# Reading the interface of a minibinder for a DF family protein

The target is a DF family (seleno)protein from Microbacterium: MNIELLHIAGCPSWVEAGRRVSEALREAGHDGAVLRYRLIQTEEDAAAVQFAGSPTITLNGNDLFPGSDRSDDLACRVYNTPAGLAGMPTVEQIREAITAYVD

The starting design is a 91-residue minibinder: GRRIRVPFELEKLSDNKLRIRFEFQGREWVFRYDRPQNPPPPQPPPGVTAVIERVSPNRYRGSIFVDPPDPNDPRRNDPAYILASILRLFQ

Computed backbone of the complex, before any changes:
Amino acid sequence: MNIELLHIAGCPSWVEAGRRVSEALREAGHDGAVLRYRLIQTEEDAAAVQFAGSPTITLNGNDLFPGSDRSDDLACRVYNTPAGLAGMPTVEQIREAITAYVD
Amino acid sequence: GRRIRVPFELEKLSDNKLRIRFEFQGREWVFRYDRPQNPPPPQPPPGVTAVIERVSPNRYRGSIFVDPPDPNDPRRNDPAYILASILRLFQ
């Protein structure tokens, strides 16, 4: 299982997003999984991966939240959460997405 | 407290895709908003005000006036409520 967090410098939420992914992995029983970070610096960098705004979380190279179109635009991503629009998904949303993917 | 003025730009990239740029707490934020994946923001409390100008067929510029974040809120530096306030003007 290969998990990456794709992020840009202009969206500093990646630190907290990384913490949430790590917690979601632990809660889903994947304590040994390693979260890798990928800094997206150019539109060419974004084009080489499944980037849909920062942060994007990929599992085996695929967007964990696949409803958004990929984008070369170096911009922050919007997530819908129970508390409203946010710059990252909740721990519960990430855990459920991981579980559904590996199911 | 005193309301803050948040200057912003909004560009329609397509019918369902927006780019929103604004300054918040000394930092420029750029967001992509994709309507099919991002439901409308929750209804705000009354009192958000704005000045908006359409500068071209697909581009808007303006300012919103919002209450400052609660200084004790751990999310006080999160720009999401600014983004939500702007998006409500374009729903």
């Amino acid at each position: 299982m290969n998990i990456e967090l794709l992020h840009i410098a202009g969206c500093p939420s990646w630190v907290e997003a990384g913490r949430r992914v790590s917690e979601a992995l632990r809660e889903a029983g994947h304590d040994g999984a390693v979260l890798r970070y990928r800094l997206i610096q150019t539109e060419e960098d974004a084009a080489a991966v499944q980037f849909a705004g920062s942060p994007t979380i990929t599992l085996n190279g695929n967007d964990l939240f696949p409803g958004s179109d990929r984008s070369d635009d170096l911009a922050c991503r919007v997530y819908n959460t129970p508390a409203g629009l946010a710059g990252m998904p909740t721990v519960e949303q990430i855990r459920e997405a991981i579980t559904a993917y590996v199911d | 407290g005193r309301r803050i003025r948040v200057p912003f730009e909004l560009e329609k990239l397509s019918d369902n895709k927006l780019r929103i740029r604004f300054e918040f707490q000394g930092r420029e934020w750029v967001f992509r908003y994709d309507r099919p994946q991002n439901p409308p923001p929750p209804q705000p409390p009354p009192g958000v005000t704005a000045v908006i100008e359409r500068v071209s067929p697909n581009r808007y510029r303006g300012s919103i006036f919002v209450d400052p974040p609660d200084p004790n809120d751990p999310r006080r530096n999160d720009p999401a409520y600014i983004l939500a306030s702007i998006l409500r003007l374009f729903q």

The site lies mostly in the target's loops, from Gly67 to Gly87, with a further patch around helical Pro12. The binder's third strand pairs with the backbone of target Cys76. All structures and binding outcomes here come from computer prediction, not measurement.

Each step changes binder residues in the best design so far and is judged against that design.

## The central strand and its neighbours

Problem 1. Binder Pro39, in a loop, rests against target Asn80. What does P39E do?

Solution. Predicted binding is improved, and the change is kept. Glutamate only grazes target Asn80, so contacts do not explain the gain; removing proline may free the loop's backbone.

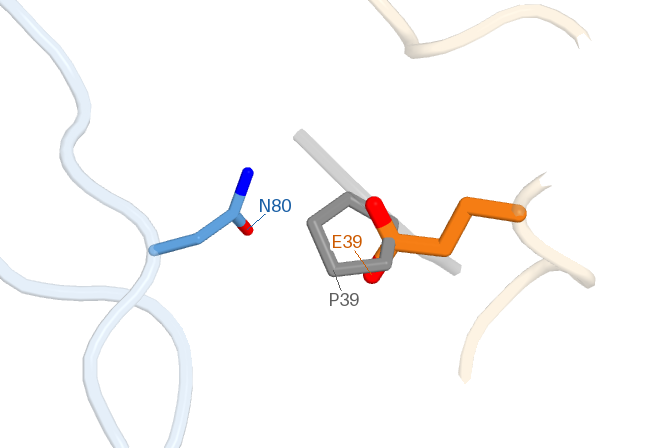
P39E near target Asn80, with the old binder laid onto the new pose, the old side chain gray, the new one orange and the target blue. The close-ups each come from a single predicted structure, whose polar contacts are dashed; some don't hold up in repeat predictions, and the text doesn't count them.

Problem 2. Binder Tyr33 (third strand) and Leu83 (helix) lie against target Val78, while helix residue Leu87 brushes target Leu85. How does Y33K+L83K+L87M fare?

Solution. It is expected to reduce affinity sharply and is dropped. No reliable binding arrangement emerges. Lysines probably suit this nonpolar patch poorly, though no single change can be blamed.

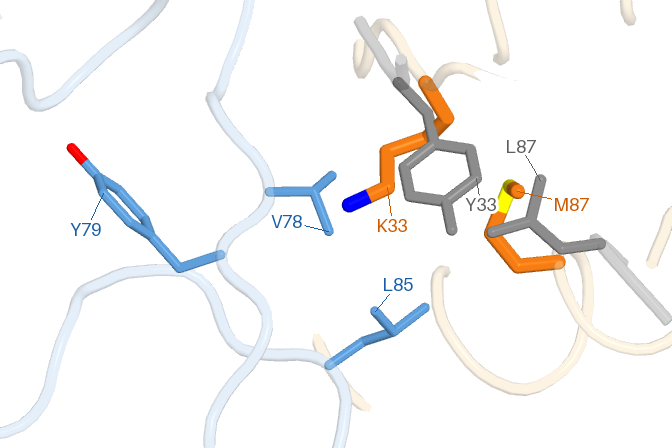
Y33K and L87M, laid onto the earlier design's pose, with target Val78, Tyr79 and Leu85.

Problem 3. Binder Arg19, on the second strand, forms a salt bridge with target Asp73; Tyr33 covers target Val78, and Glu39 grazes target Asn80. What follows from R19Q+Y33R+E39Y?

Solution. Predicted binding is greatly reduced, so the set is discarded. The complex cannot be placed with confidence. Losing a charge pair and putting charge beside valine are both plausible causes.

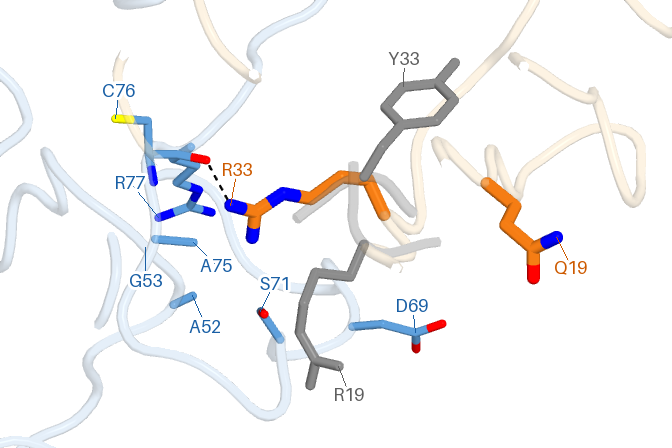
Y33R and R19Q with nearby target residues, including Asp69, Ser71 and Cys76.

Problem 4. Binder Ala80, in the helix, only just reaches target Leu85 and Ala86. What happens with A80V?

Solution. The change is expected to enhance affinity and is carried forward. Valine packs against both residues, its extra methyl groups probably filling space that alanine leaves open.

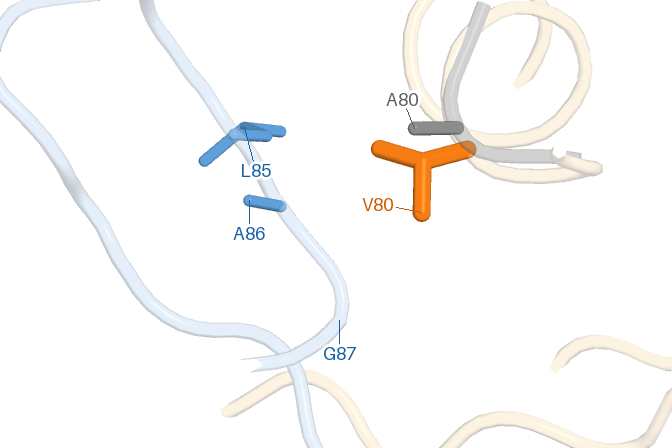
A80V with target Leu85, Ala86 and Gly87.

Problem 5. On the third strand, binder Phe31 lies against target Cys76 and Val78. Binder Arg32 touches target Ala75, forms a salt bridge with target Asp73, and hydrogen-bonds to target Ser71 and the Cys76 backbone. What does F31Q+R32N do?

Solution. Predicted binding falls steeply, and the pair is rejected. The binder's placement becomes uncertain, perhaps because an aromatic anchor and a positive charge disappear together.

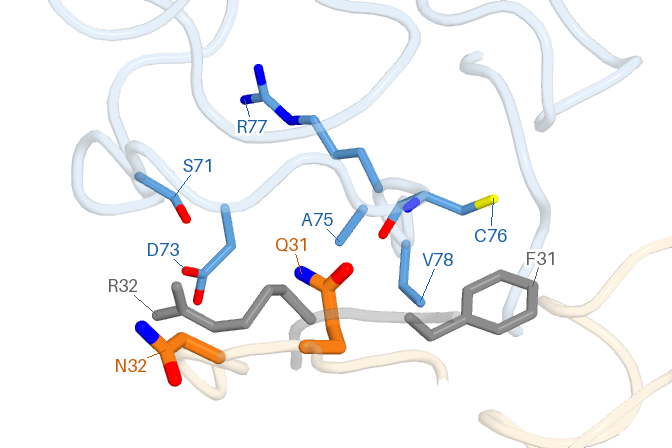
R32N and F31Q with target Ser71, Asp73, Cys76 and Val78.

Problem 6. Binder loop residue Leu13 skims target Asp73, and strand residue Asp34 now hydrogen-bonds to the backbone of target Asp69. How does L13A+D34W compare?

Solution. Predicted binding is much reduced; neither change stays. Alanine makes no lasting contact, while tryptophan leans on target Ser68 and Asp69 without the hydrogen bond. Its bulk may suit this polar loop badly, though the alanine could also contribute.

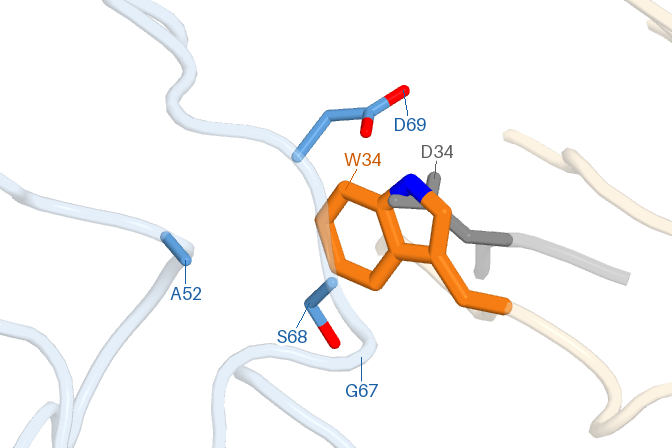
D34W with target Gly67, Ser68 and Asp69.

Problem 7. Binder Arg19 pairs with target Asp73. What is the effect of R19H alone?

Solution. It is expected to reduce affinity greatly and is dropped. No dependable pose is found. Histidine is shorter and mostly neutral, so it probably cannot maintain the salt bridge.

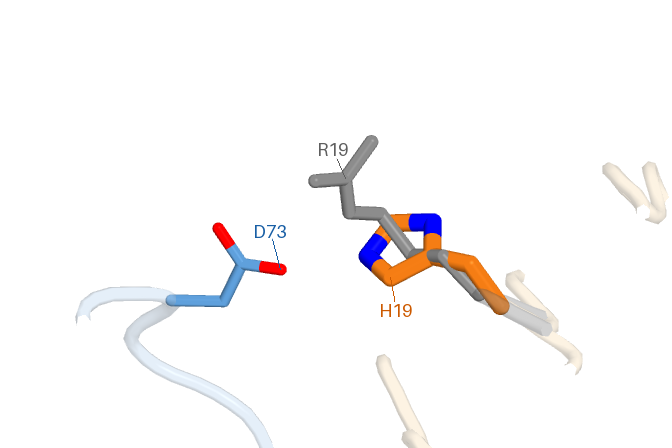
R19H with target Asp73.

## Loops and the rim of the interface

Problem 8. Binder loop residues Pro36 and Asp67 have no stable contact with the target. What comes of P36S+D67P?

Solution. Predicted binding is improved, and both are kept. Neither new residue engages the target, but binder Gln37 gains hydrogen bonds to target Gly67 and Asn80, and binder Asn38 to the target Val78 backbone. Binder Tyr33 and Leu83 ease away from that valine. The loop may be settling differently, through either change.

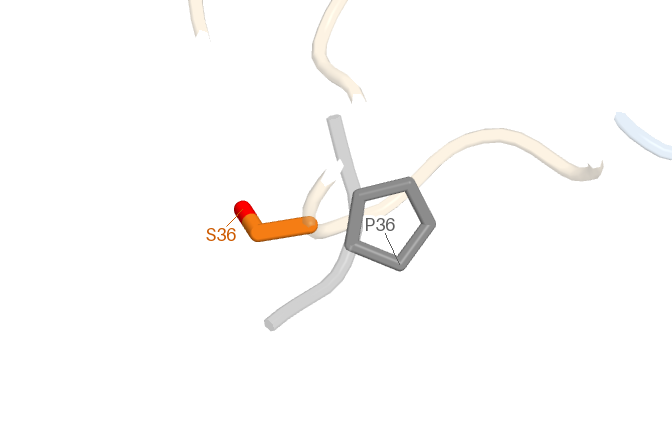
P36S, with no target residue close enough to draw.

Problem 9. Binder Leu87, in the helix, lightly touches target Leu85. What does L87I do?

Solution. Predicted binding is reduced, so leucine stays. Isoleucine loses the contact; branching closer to the backbone may fit this helix position less well.

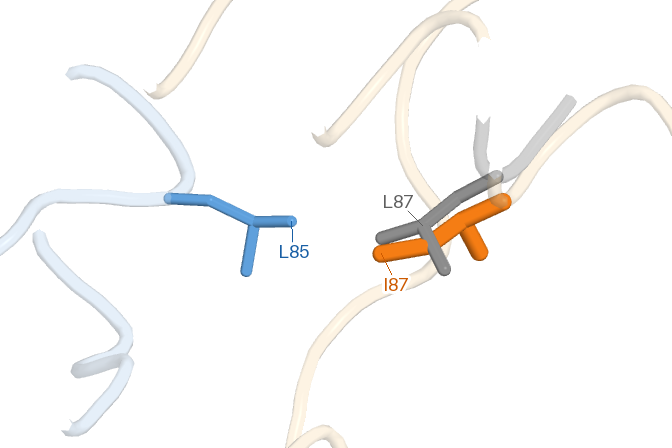
L87I with target Leu85.

Problem 10. Binder Trp29, on the third strand, sits against target Pro12 and Cys76. Binder Pro42 (loop) and Val51 (fourth strand) make no persistent target contact. How does W29Y+P42K+V51E fare?

Solution. The set is expected to enhance affinity and is adopted. Tyrosine retains only the target Pro12 contact, and glutamate finds no partner. Lysine hydrogen-bonds to the target Pro82 backbone and meets target Gly84, while binder Pro41 reaches target Leu85. This wider footprint may help, but the changes are not tested separately.

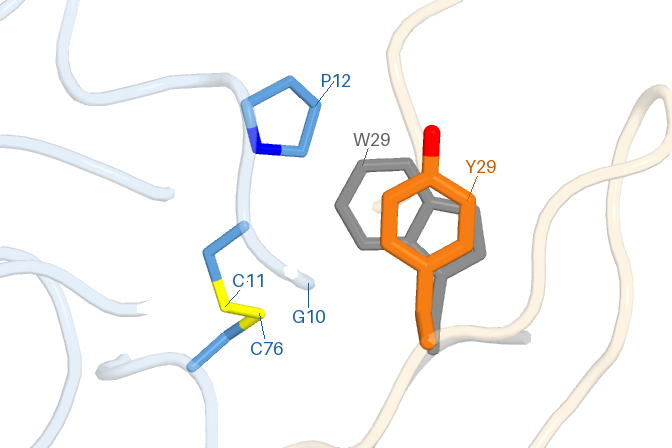
W29Y with target Gly10, Cys11, Pro12 and Cys76.

Problem 11. Binder Arg32 links target Ser71, Asp73, Ala75 and the Cys76 backbone. What happens with R32Y?

Solution. Predicted binding is strongly reduced, and arginine stays. Tyrosine touches target Ala75 and hydrogen-bonds to target Asp73, but the salt bridge and the other hydrogen bonds vanish. Binder Arg19 loses its salt bridge too, and a new bond from binder Arg27 to target Ala9 does not compensate. A neutral ring apparently cannot support this polar network.

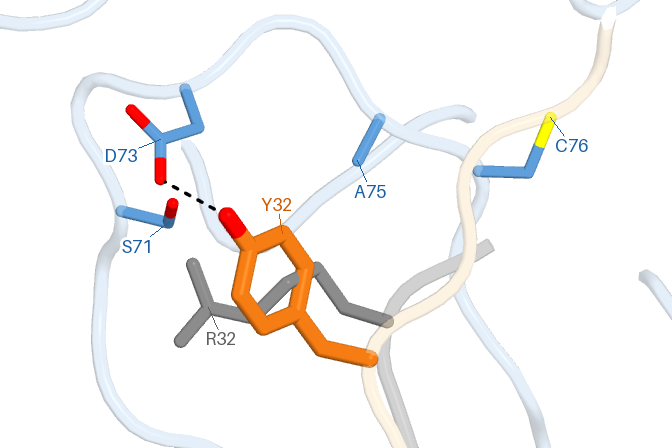
R32Y with target Ser71, Asp73, Ala75 and Cys76.

Problem 12. Binder Pro57 lies in a loop with no regular target contact. What does P57E do?

Solution. Predicted binding is essentially unchanged, and the change is not kept. Glutamate also stays clear of the target, which probably explains the indifference.

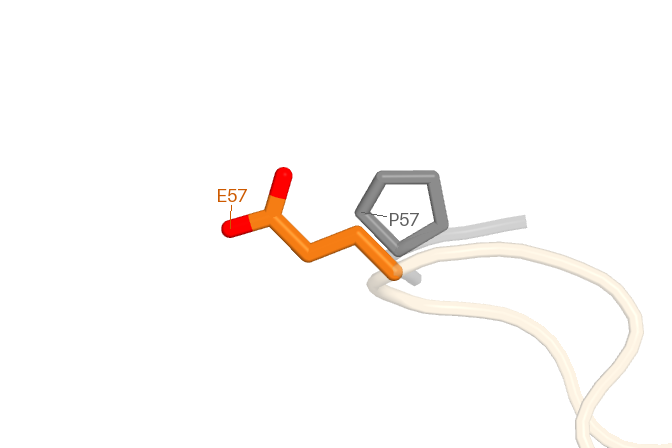
P57E, with no target residue within drawing range.

Problem 13. Binder Lys42 bonds to the target Pro82 backbone and touches target Gly84; binder Ser85, in the helix, has no lasting target partner. What follows from K42R+S85L?

Solution. Predicted binding is improved, and both carry forward. Arginine keeps lysine's contacts and adds target Ala83. Binder Glu39 reaches target Gly84, while binder Gln37 and Pro41 lose some packing. Arginine's broad tip may help, or the new leucine, which does not engage the target, may stabilize the helix.

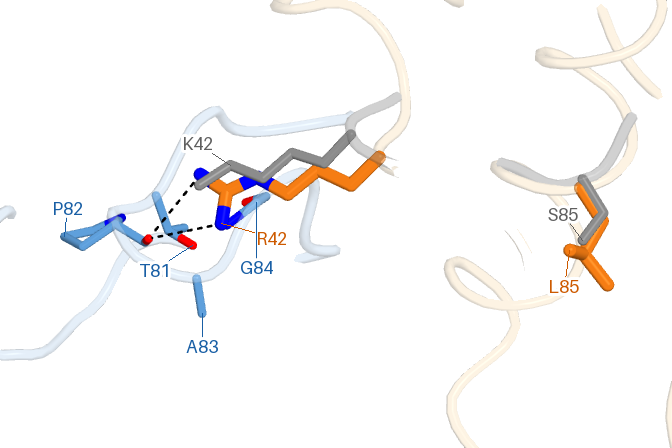
K42R and S85L with target Pro82, Ala83 and Gly84.

## Along the third strand and into its loop

Problem 14. Binder Glu28, on the third strand, just brushes target Gly10. How does E28W compare?

Solution. Predicted binding is about the same, so glutamate stays. Tryptophan also only brushes the glycine, suggesting little surface to bury here. Binder Arg42 gains a hydrogen bond to target Ala83 without evident benefit.

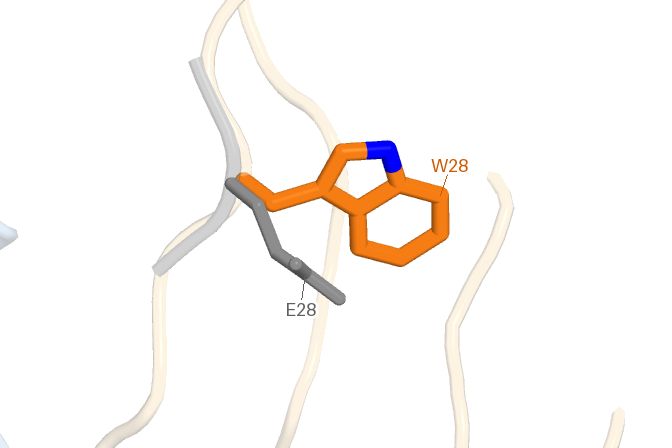
E28W, with no target residue near enough to show.

Problem 15. Binder Val30 touches target Ala75 and pairs with the target Cys76 backbone. What does V30I do?

Solution. It is expected to leave affinity roughly unchanged and is not adopted. Isoleucine makes the same contacts, as suits another branched, strand-favoring residue.

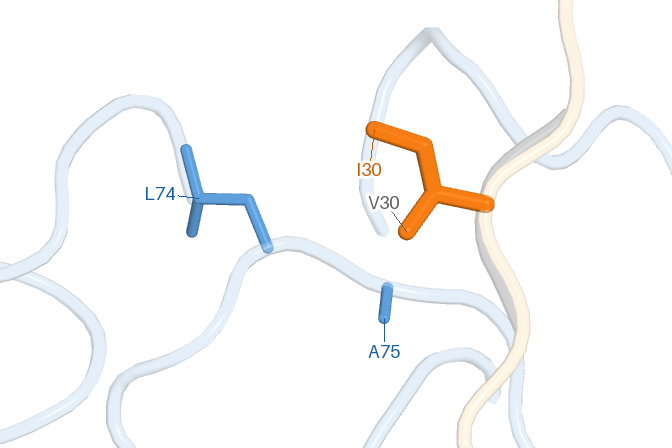
V30I with target Leu74 and Ala75.

Problem 16. Binder Asn38 touches target Val78 and bonds to its backbone. Binder Glu39 now hydrogen-bonds through its own backbone to target Asn80 and lies against that residue and target Gly84 and Leu85. What comes of N38Q+E39P?

Solution. Predicted binding is greatly reduced, and the pair is discarded. Glutamine shifts to target Asn80 and Leu85, proline disengages, and binder Arg42 loses target Pro82 and Gly84. Glutamine may be too long, and proline lacks a backbone NH; either could unseat the loop.

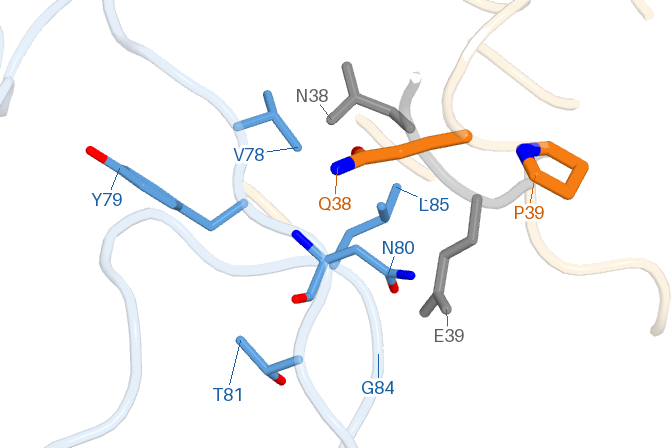
N38Q and E39P with target Val78, Asn80, Gly84 and Leu85.

Problem 17. Binder Arg27, on the third strand, lies against target Pro12, and helix residue Leu83 grazes target Val78. How does R27S+L83E fare?

Solution. It is expected to reduce affinity substantially and is rejected. Serine loses the target, glutamate skims target Val78 and Leu85, and binder Tyr33 comes away from that leucine. Lost packing and charge beside a nonpolar patch may both matter.

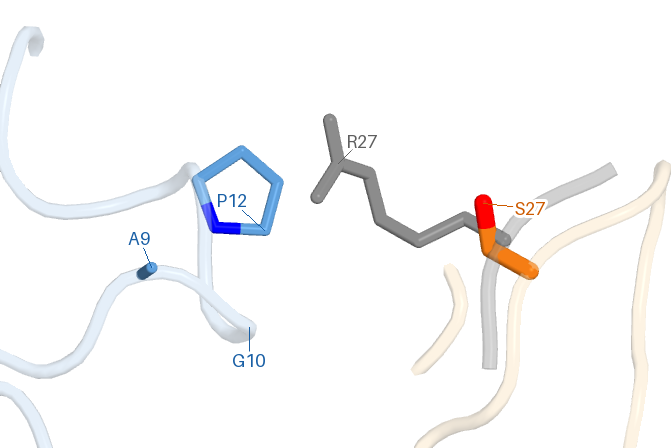
R27S with target Ala9, Gly10 and Pro12.

Problem 18. Binder Glu39 contacts target Asn80, Gly84 and Leu85. What does E39D do?

Solution. Predicted binding is effectively unchanged, and glutamate stays. Aspartate retains its packing and backbone hydrogen bond with target Asn80 but loses the other contacts, and binder Tyr33 leaves target Leu85. The backbone bond probably matters more than side-chain length.

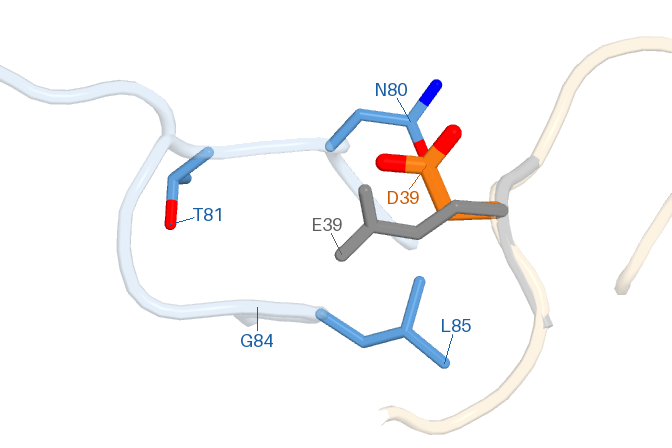
E39D with target Asn80, Thr81, Gly84 and Leu85.

## What this target wants from a binder

The best design overall comes from step 13 and carries W29Y+P36S+P39E+P42R+V51E+D67P+A80V+S85L. Its interface is modelled with confidence, and its predicted binding is far better than at the start.

Its sequence is: GRRIRVPFELEKLSDNKLRIRFEFQGREYVFRYDRSQNEPPRQPPPGVTAEIERVSPNRYRGSIFVPPPDPNDPRRNDPVYILALILRLFQ

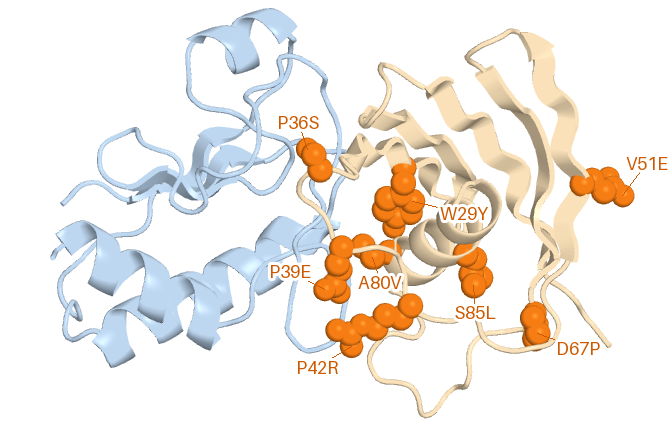
The final complex, with the target pale blue, the binder pale orange and side chains that differ from the start as orange spheres.

The predictions favor arginines at binder positions 19 and 32, facing target Asp73; even single replacements, by histidine and tyrosine respectively, are very costly. They favor a strand paired with target Cys76, with valine or isoleucine at binder position 30.

Nonpolar target surfaces appear to want nonpolar partners: binder Phe31 against target Val78, and binder Val80 and Tyr33 against target Leu85, with binder Leu87 nearby. Binder Arg27 and Tyr29 cover target Pro12. In the binder's loop, the favored arrangement has Gln37 and Asn38 bonding to target backbone, glutamate or aspartate at 39 beside target Asn80, and Arg42 reaching target Pro82.

The predictions argue against proline at binder position 39 and isoleucine at 87. They also caution against charge at 33 or 83 and bulk at 34, although that evidence comes only from combined changes.